# Design review: a nanobody against a Vibrionaceae FIST C-domain protein

The binder covered a patch of the target built from two neighbouring strands, which supply His74, Glu76, Asp118, Phe119 and Phe121, and a helix running from Pro55 through Glu59. Loops holding Ser79, Asn80 and Ile138 completed the edge. The patch is mixed: greasy in the middle, with acidic side chains around it.

The target is a FIST C-domain domain-containing protein from Vibrionaceae, possibly one domain of a longer chain. The binder is a nanobody, numbered sequentially along the chain shown. Nothing here was measured: the structures and the binding outcomes alike are computed predictions.

Target sequence: MFEPIEIDMDELLLAISLPELDSVPNGTFIPLGDIWGSPLQDSNFDALFVSGLFPEQSEKLVQVCAGKGLELVHFENPSNDLAAIHDVVLNLADKLFSDEMPNNIDIADIRNLNQSSDFLFAFNSKSSALDFMTAQEIGVIVGGVYLAHGGAELDEYEAVNKELTNHISEYGFLCSSFYGLGRSECTILLGVKG

Starting nanobody: QVQLQESGGGLVQAGGSLRLSCAASGQTRLISYMGWFRQAPGKEREFVALIKRFGGGPYYADSVQGRFTISRDNAETTVYLQMNSLKPEDTAVYYCAAARGLNSSRAEDLYYWGQGTQVTVSS

Computed backbone of the complex, before any changes:
Amino acid sequence: MFEPIEIDMDELLLAISLPELDSVPNGTFIPLGDIWGSPLQDSNFDALFVSGLFPEQSEKLVQVCAGKGLELVHFENPSNDLAAIHDVVLNLADKLFSDEMPNNIDIADIRNLNQSSDFLFAFNSKSSALDFMTAQEIGVIVGGVYLAHGGAELDEYEAVNKELTNHISEYGFLCSSFYGLGRSECTILLGVKG
Amino acid sequence: QVQLQESGGGLVQAGGSLRLSCAASGQTRLISYMGWFRQAPGKEREFVALIKRFGGGPYYADSVQGRFTISRDNAETTVYLQMNSLKPEDTAVYYCAAARGLNSSRAEDLYYWGQGTQVTVSS
Repeated sequence: MFEPIEIDMDELLLAISLPELDSVPNGTFIPLGDIWGSPLQDSNFDALFVSGLFPEQSEKLVQVCAGKGLELVHFENPSNDLAAIHDVVLNLADKLFSDEMPNNIDIADIRNLNQSSDFLFAFNSKSSALDFMTAQEIGVIVGGVYLAHGGAELDEYEAVNKELTNHISEYGFLCSSFYGLGRSECTILLGVKG
Repeated sequence: QVQLQESGGGLVQAGGSLRLSCAASGQTRLISYMGWFRQAPGKEREFVALIKRFGGGPYYADSVQGRFTISRDNAETTVYLQMNSLKPEDTAVYYCAAARGLNSSRAEDLYYWGQGTQVTVSS
């Protein structure tokens, strides 16, 4: 008899900190200016989704979060497309809090991708992700997350999965699901080691 | 990997101007921040200016605000530092910097660094 199967029993405690935003539908929004204050210090968040930190801030925050067992996840876009970053972060958060089937994406998948990567690049369209993946000297794509949105049919879902898998390294992984209410065309997150 | 090559340093009289250039090569699509640091003899390396590839910034140290201007070319592989109204206290080796990955908890260093270019401002 196996003892614990509690993983899905705990409520996800997710903090989100993004520039040019003041609230989120799911999770706890923390303004970037407050990220060093009481919200993180006094709470047991499982993860912090963040964008807009300078390198020195990110390094310091990583160490603080590691001491608390908090997974720090920093999102970027190669063209610094803030709208794409917003869409992907919010779509991922909303999916993680959703009961929508298939329910096959978990915070552990995001953690695993994050811990394998130097960069997490967010894309809100297939074409922008493909433009990046086919470019020269981008390092190694070690994995990704794909959410097809309400406008996508099964054959499109399968085609996108195949295309992404073709660009992910042999030992990499792709976590794919649906989120019907997703913002923009789709959600694609790619983990990259430089 | 990213390689950075600075140019444009030299000797200039106080009140004069210089323009530094830094060309990046290699995995330049992964760089979201580039900028300049400087180190005077006997002092620690200090921040001068940083620019984000798109949006946000530029950002300057207080000591150079209004005198220095950082910019990038359209290909975004070269960054420039226009230094005006130079003072003897600006004398330093100027280093180009490009940020490494922001999610890497294993990074020993936040930036790739150039070799440096000497700027000397005579009084």

The starting nanobody was the first current lead.

## 1. R29L + N103S

The first candidate changed two loops. In CDR1, the binder's Arg29 lay against target Ala135 and Ile138. In CDR3, its Asn103 hydrogen-bonded through its side chain to the backbone of target His74 and also to Asn114, paired backbone to backbone with Asp118, and packed on His74 and Asp118.

The modelled interaction got weaker, and the current lead stayed in place. The model gave no reliable placement for the new residues. Serine is shorter than asparagine and lacks its amide, so lost hydrogen bonding is a likely factor, though R29L may have contributed.

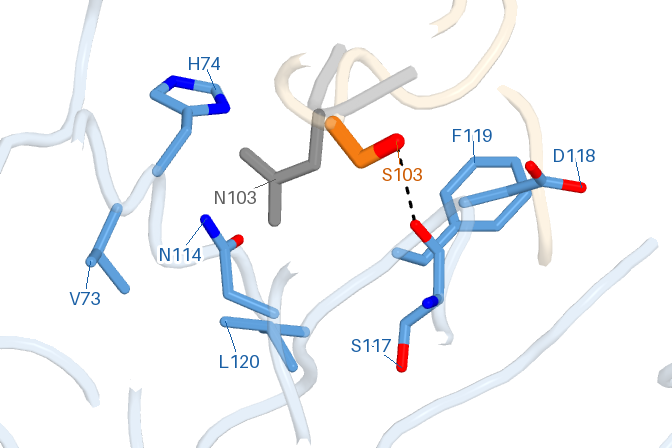
Close-up of N103S, with the old side chain gray, the new one orange and target residues including His74, Asn114 and Asp118 blue. Each close-up shows one of several predicted models, with close polar atoms joined by dashes; the text follows the consensus of the predictions, so the two can differ.

## 2. L50N + L102Y + R106G

Binder Leu50, in CDR2, packed on the target's own Phe54. Leu102, in CDR3, sat against Pro55, His74 and Glu76, while its backbone hydrogen-bonded to Ser58. Arg106 had no lasting contact.

Together the mutations were predicted to be severely damaging, and the candidate was dropped. Its binding pose could not be trusted in detail. Putting polar asparagine where leucine met a phenylalanine probably hurt, but the three changes cannot be separated.

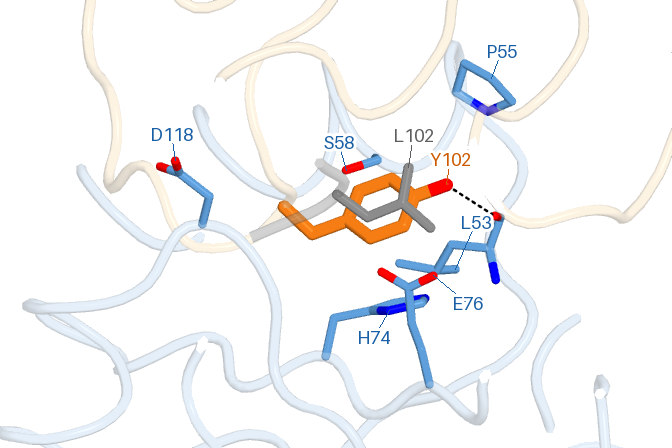
Close-up of L102Y beside target Pro55, Ser58, His74 and Glu76.

## 3. G57D

This candidate carried one mutation, in CDR2. Binder Gly57 made no steady contact with the target.

The change was predicted to be advantageous, and G57D joined the current lead. Asp57 made no steady contact either, so the contacts do not explain the gain. Aspartate is charged and less flexible in its backbone than glycine, and an indirect effect on the loop is possible.

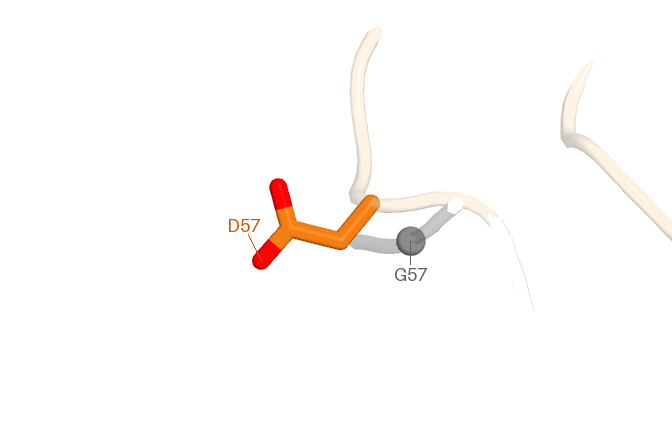
Close-up of G57D, where no target residue is close enough to be drawn.

## 4. R53T + Y111W

Binder Arg53, in CDR2, had no steady partner. Tyr111, near the end of CDR3, packed on target Pro55 and Glu56 and hydrogen-bonded to Glu56.

The modelled interaction became much weaker, so the current lead was kept. Neither new side chain could be placed with confidence. Tryptophan is bulkier than tyrosine and may have fitted poorly beside the helix, but the loss of arginine's charge came in the same step.

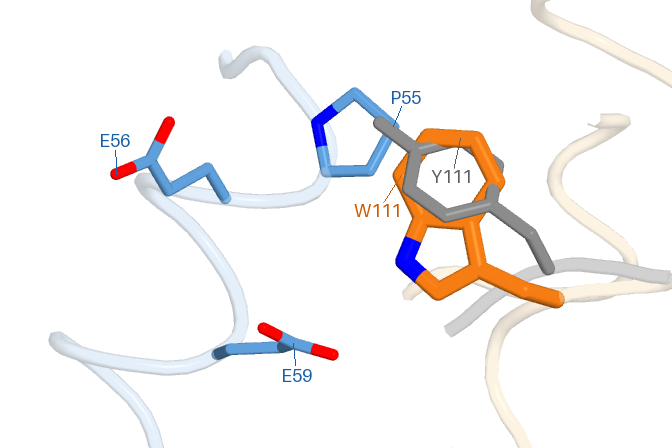
Close-up of Y111W beside target Pro55, Glu56 and Glu59.

## 5. F54S

Binder Phe54, in CDR2, packed on target Ser79, and its backbone hydrogen-bonded to Asn80. Here it was changed alone.

The mutation was predicted to be strongly damaging and was not carried forward. No dependable contacts emerged for Ser54. The likely reason is size and polarity: serine gives up nearly all of phenylalanine's greasy surface.

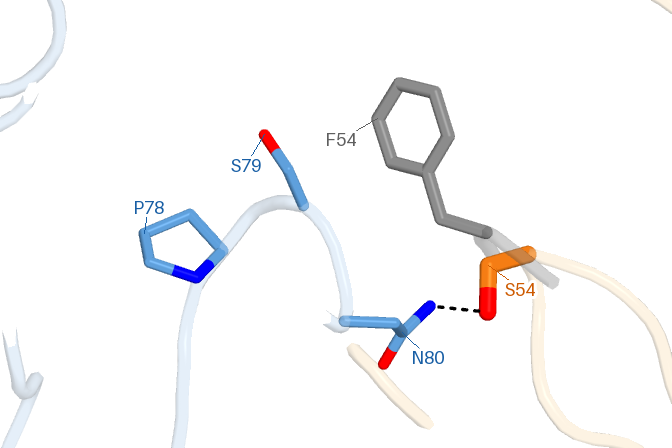
Close-up of F54S beside target Pro78, Ser79 and Asn80.

## 6. Q27H + R53M + G101V

Binder Gln27, in CDR1, packed on target Glu137 and Gly194. Arg53 lacked a steady contact, and Gly101, in CDR3, only grazed Asp118 and Phe119.

A large predicted loss followed, and the current lead was unchanged. The model left the new contacts unresolved. Methionine removed the positive charge at position 53, a plausible cost, but any of the three mutations could be responsible.

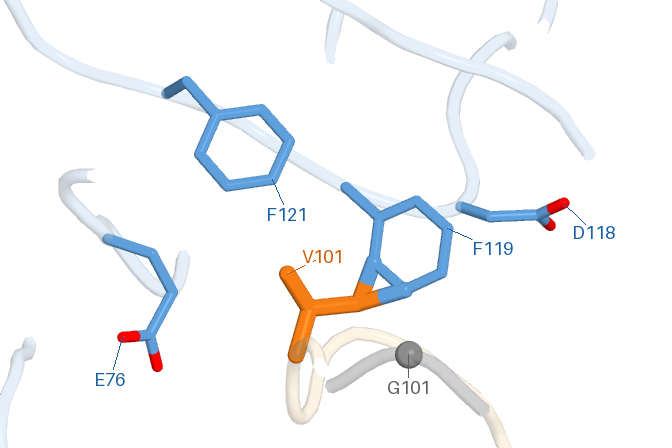
Close-up of G101V beside target Glu76, Asp118, Phe119 and Phe121.

## 7. R53Q + G101P + A107P

Two prolines entered CDR3 along with another replacement of Arg53. Before the change, Gly101 brushed target Asp118 and Phe119, while Arg53 and Ala107 had no steady contacts.

The modelled interaction was far weaker, and none of the mutations was kept. Their contacts could not be read with confidence. Proline stiffens a loop and glutamine removes a charge; this candidate alone could not show which mattered.

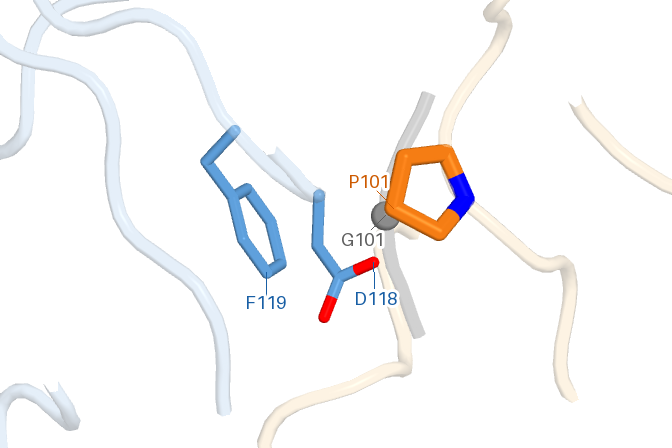
Close-up of G101P beside target Asp118 and Phe119.

## 8. L30F + F54Y + G101N

Binder Leu30, in CDR1, sat in a greasy cluster of target Phe119, Phe121, Phe132, Ile138 and Val192. Phe54 packed on Ser79, with its backbone bonded to Asn80, and Gly101 made only slight contact with Asp118 and Phe119.

The combination was predicted to be highly damaging, leaving the current lead as it was. Again, no firm pose was available. Phenylalanine is larger than leucine and may have crowded the cluster, though the other two changes are equally open to blame.

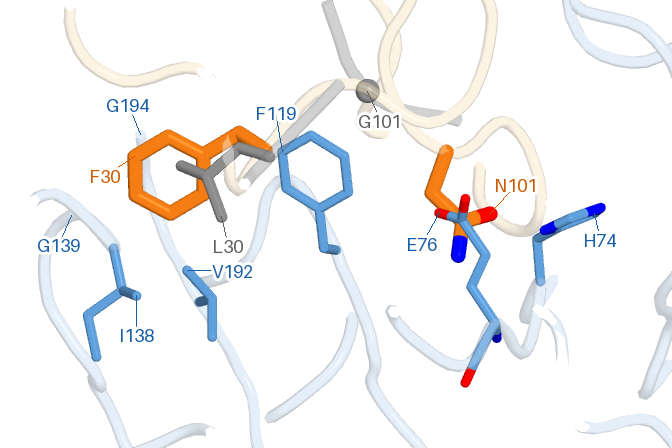
Close-up of L30F and G101N, laid onto the earlier design's pose, near target Phe119, Ile138 and Val192.

## 9. P58T + R106S + A107P

Binder Pro58, in CDR2, and Ala107, in CDR3, had no steady contacts. Arg106 touched target Asp118 only marginally.

The modelled interaction got stronger, and all three mutations entered the current lead. Pro107 now packed on Val62, while Thr58 and Ser106 made no steady contact. In CDR1, Arg29 moved from Ala135 to Glu137 and Gly139, Ser32 gained Phe119, Leu30 lost Phe119 and Gln27 lost Gly194. The new greasy contact at Pro107 may have helped, but the gain belongs to the set.

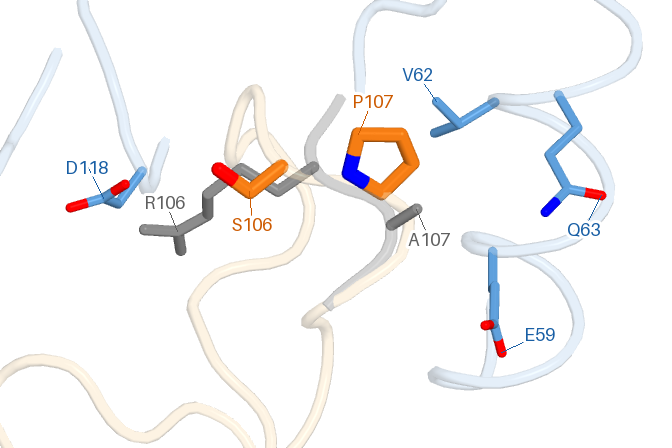
Close-up of R106S and A107P beside target Glu59, Val62, Gln63 and Asp118.

## 10. G101P + Y111H

Binder Gly101 still only skimmed target Asp118 and Phe119. Tyr111 packed on Pro55 and Glu56 and hydrogen-bonded to Glu56.

The pair was predicted to be advantageous, and both mutations were carried forward. Pro101 packed firmly on Asp118 and Phe119. His111 shifted to Glu59, with a hydrogen bond and packing, while binder Phe47 took up contacts with Pro55 and Glu56. Leu30 gained Asp118; Arg29 lost Glu137 and Gly139, and Ser32 lost Phe119. A polar histidine suits an acidic neighbour, but the two effects were not separated.

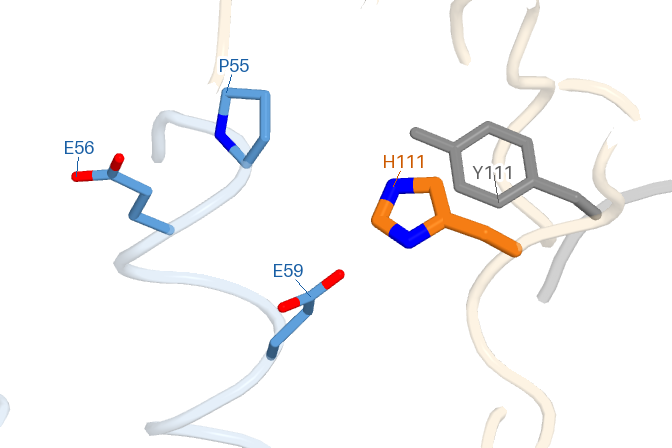
Close-up of Y111H beside target Pro55, Glu56 and Glu59.

## 11. R53Q

Binder Arg53, now changed alone, had slight contact with target Phe119 and Ile138.

The mutation was predicted to be severely damaging, so arginine stayed. Gln53 kept no steady contact. Glutamine is shorter and uncharged, which may matter, yet the contacts lost were too slight to account for so large a drop.

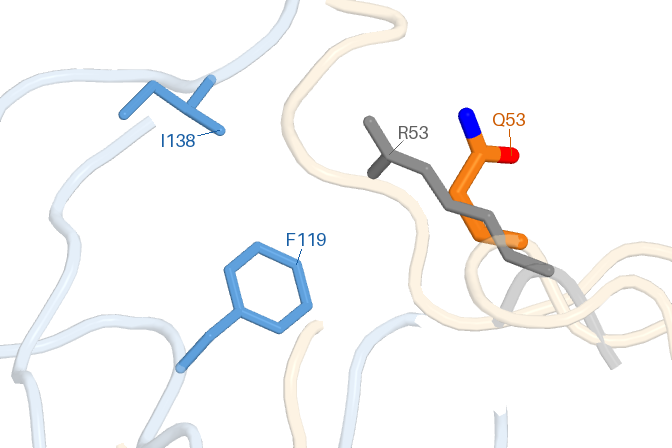
Close-up of R53Q beside target Phe119 and Ile138.

## 12. L50V + F54Y

In the current lead, binder Leu50 packed on target Pro55, and Phe54 sat among Pro78, Phe119, Phe121 and Ile138.

The modelled interaction fell sharply, and the candidate was set aside. Val50 held Pro55, and Tyr54 kept all its partners except Ile138. Ser32 gained Phe119 and Asp57 gained Asn80, but Leu30 lost Asp118 and Gly194. Tyrosine's added hydroxyl probably sits poorly in greasy surroundings, although L50V may share the blame.

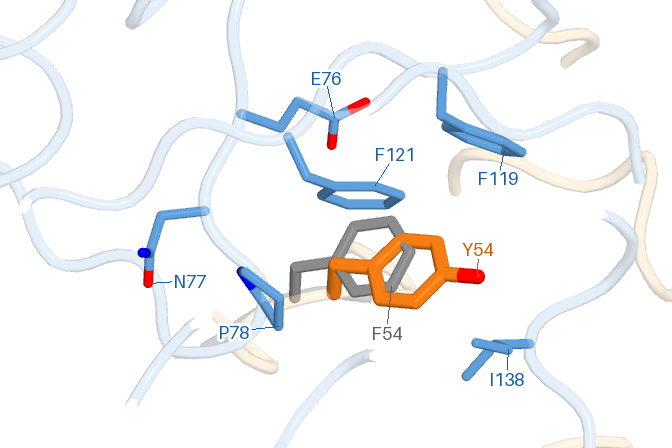
Close-up of F54Y beside target Pro78, Phe119, Phe121 and Ile138.

## 13. F54M

The same binder Phe54, with its four partners Pro78, Phe119, Phe121 and Ile138, was changed on its own.

A strongly damaging effect was predicted, and the current lead remained. Met54 packed only on Phe121. Elsewhere, Leu30 lost Asp118 and Gly194, and Phe47 lost Pro55. Methionine is greasy but not aromatic, so it probably could not replace the flat ring.

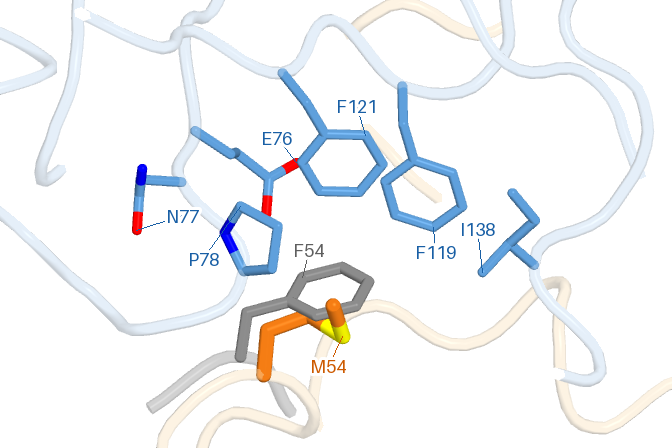
Close-up of F54M beside target Pro78, Phe119, Phe121 and Ile138.

## 14. F54I + P107M

Binder Phe54 had the same four partners, and Pro107 packed on target Val62 and Gln63.

The modelled interaction was much weaker, and neither mutation was adopted. Ile54 kept Pro78 and Phe121 only, while Met107 moved to Ala66. Leu30 again lost Asp118 and Gly194, and the backbone bond between Gly55 and Pro78 disappeared. Isoleucine's smaller, non-aromatic side chain likely covered less surface, with P107M a possible second cause.

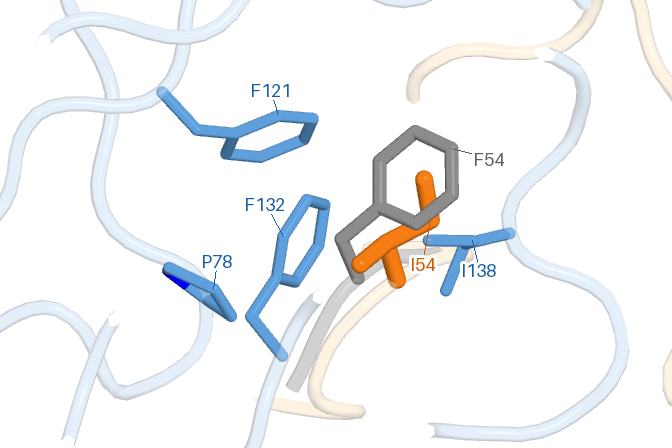
Close-up of F54I, with the old binder laid onto the new pose, near target Pro78, Phe121, Phe132 and Ile138.

## 15. S32G + K52Y + F54Y

Binder Ser32 lightly touched target Glu76 and Phe119, and Lys52 lightly touched Gly52 and Asn80. Phe54 kept its four greasy partners.

Together the mutations were predicted to be heavily damaging, and the current lead stood. The model offered no trustworthy new contacts. Tyrosine's extra polar group at position 54 is again a reasonable suspect, but it was not tested alone.

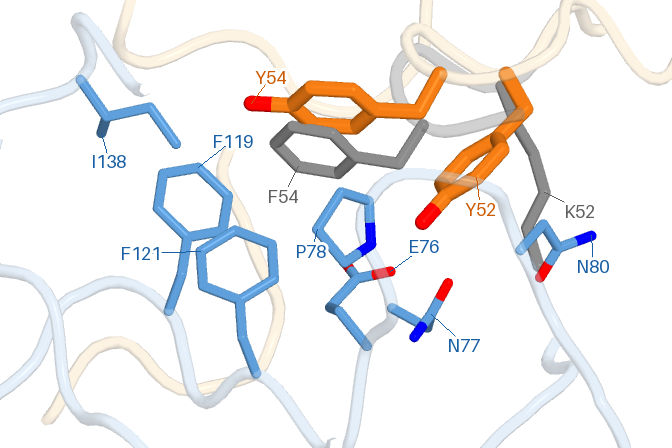
Close-up of F54Y and K52Y, laid onto the earlier design's pose, near target Pro78, Asn80, Phe119 and Phe121.

## The overall best

The best design was the lead from candidate 10, carrying G57D, P58T, G101P, R106S, A107P and Y111H. It was predicted to bind far more strongly than the starting nanobody, with moderate confidence in its modelled interface.

Final nanobody: QVQLQESGGGLVQAGGSLRLSCAASGQTRLISYMGWFRQAPGKEREFVALIKRFGGDTYYADSVQGRFTISRDNAETTVYLQMNSLKPEDTAVYYCAAARPLNSSSPEDLHYWGQGTQVTVSS

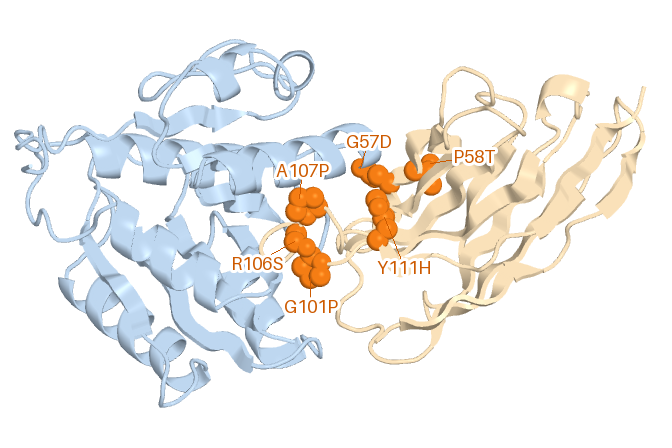
The whole final complex, with the target pale blue, the binder pale orange and the side chains that differ from the start shown as orange spheres.

## What this target wants from a binder

The clearest preference was for phenylalanine at binder position 54, facing target Pro78, Phe119, Phe121 and Ile138. Serine and methionine were each predicted to be strongly damaging alone; isoleucine and tyrosine appeared only in damaging combinations. The predictions favored a side chain both greasy and aromatic, without an added hydroxyl.

Arg53 was also worth keeping. Glutamine alone brought a large predicted loss, and threonine and methionine appeared only in weakened combinations. The contacts do not show why.

Along the helix, the predictions favored leucine at 50, near Pro55, and proline at 107, against Val62 and Gln63. At 111, histidine beside Glu59 came with a gain, while tryptophan came with a loss, both in combinations.

Near the strands, Asn103 offered hydrogen bonds to His74 and Asn114 and was best retained. Proline at 101 packed on Asp118 and Phe119 in the best design, although it also appeared in a damaging set with R53Q. Valine and asparagine there appeared only in damaging sets.

Asp57 was favored on its own evidence, and in the final model it hydrogen-bonded to Asn80. Above all, the predictions advised against trimming or adding polarity to the greasy centre, and favored polar partners for the acidic and amide groups around it.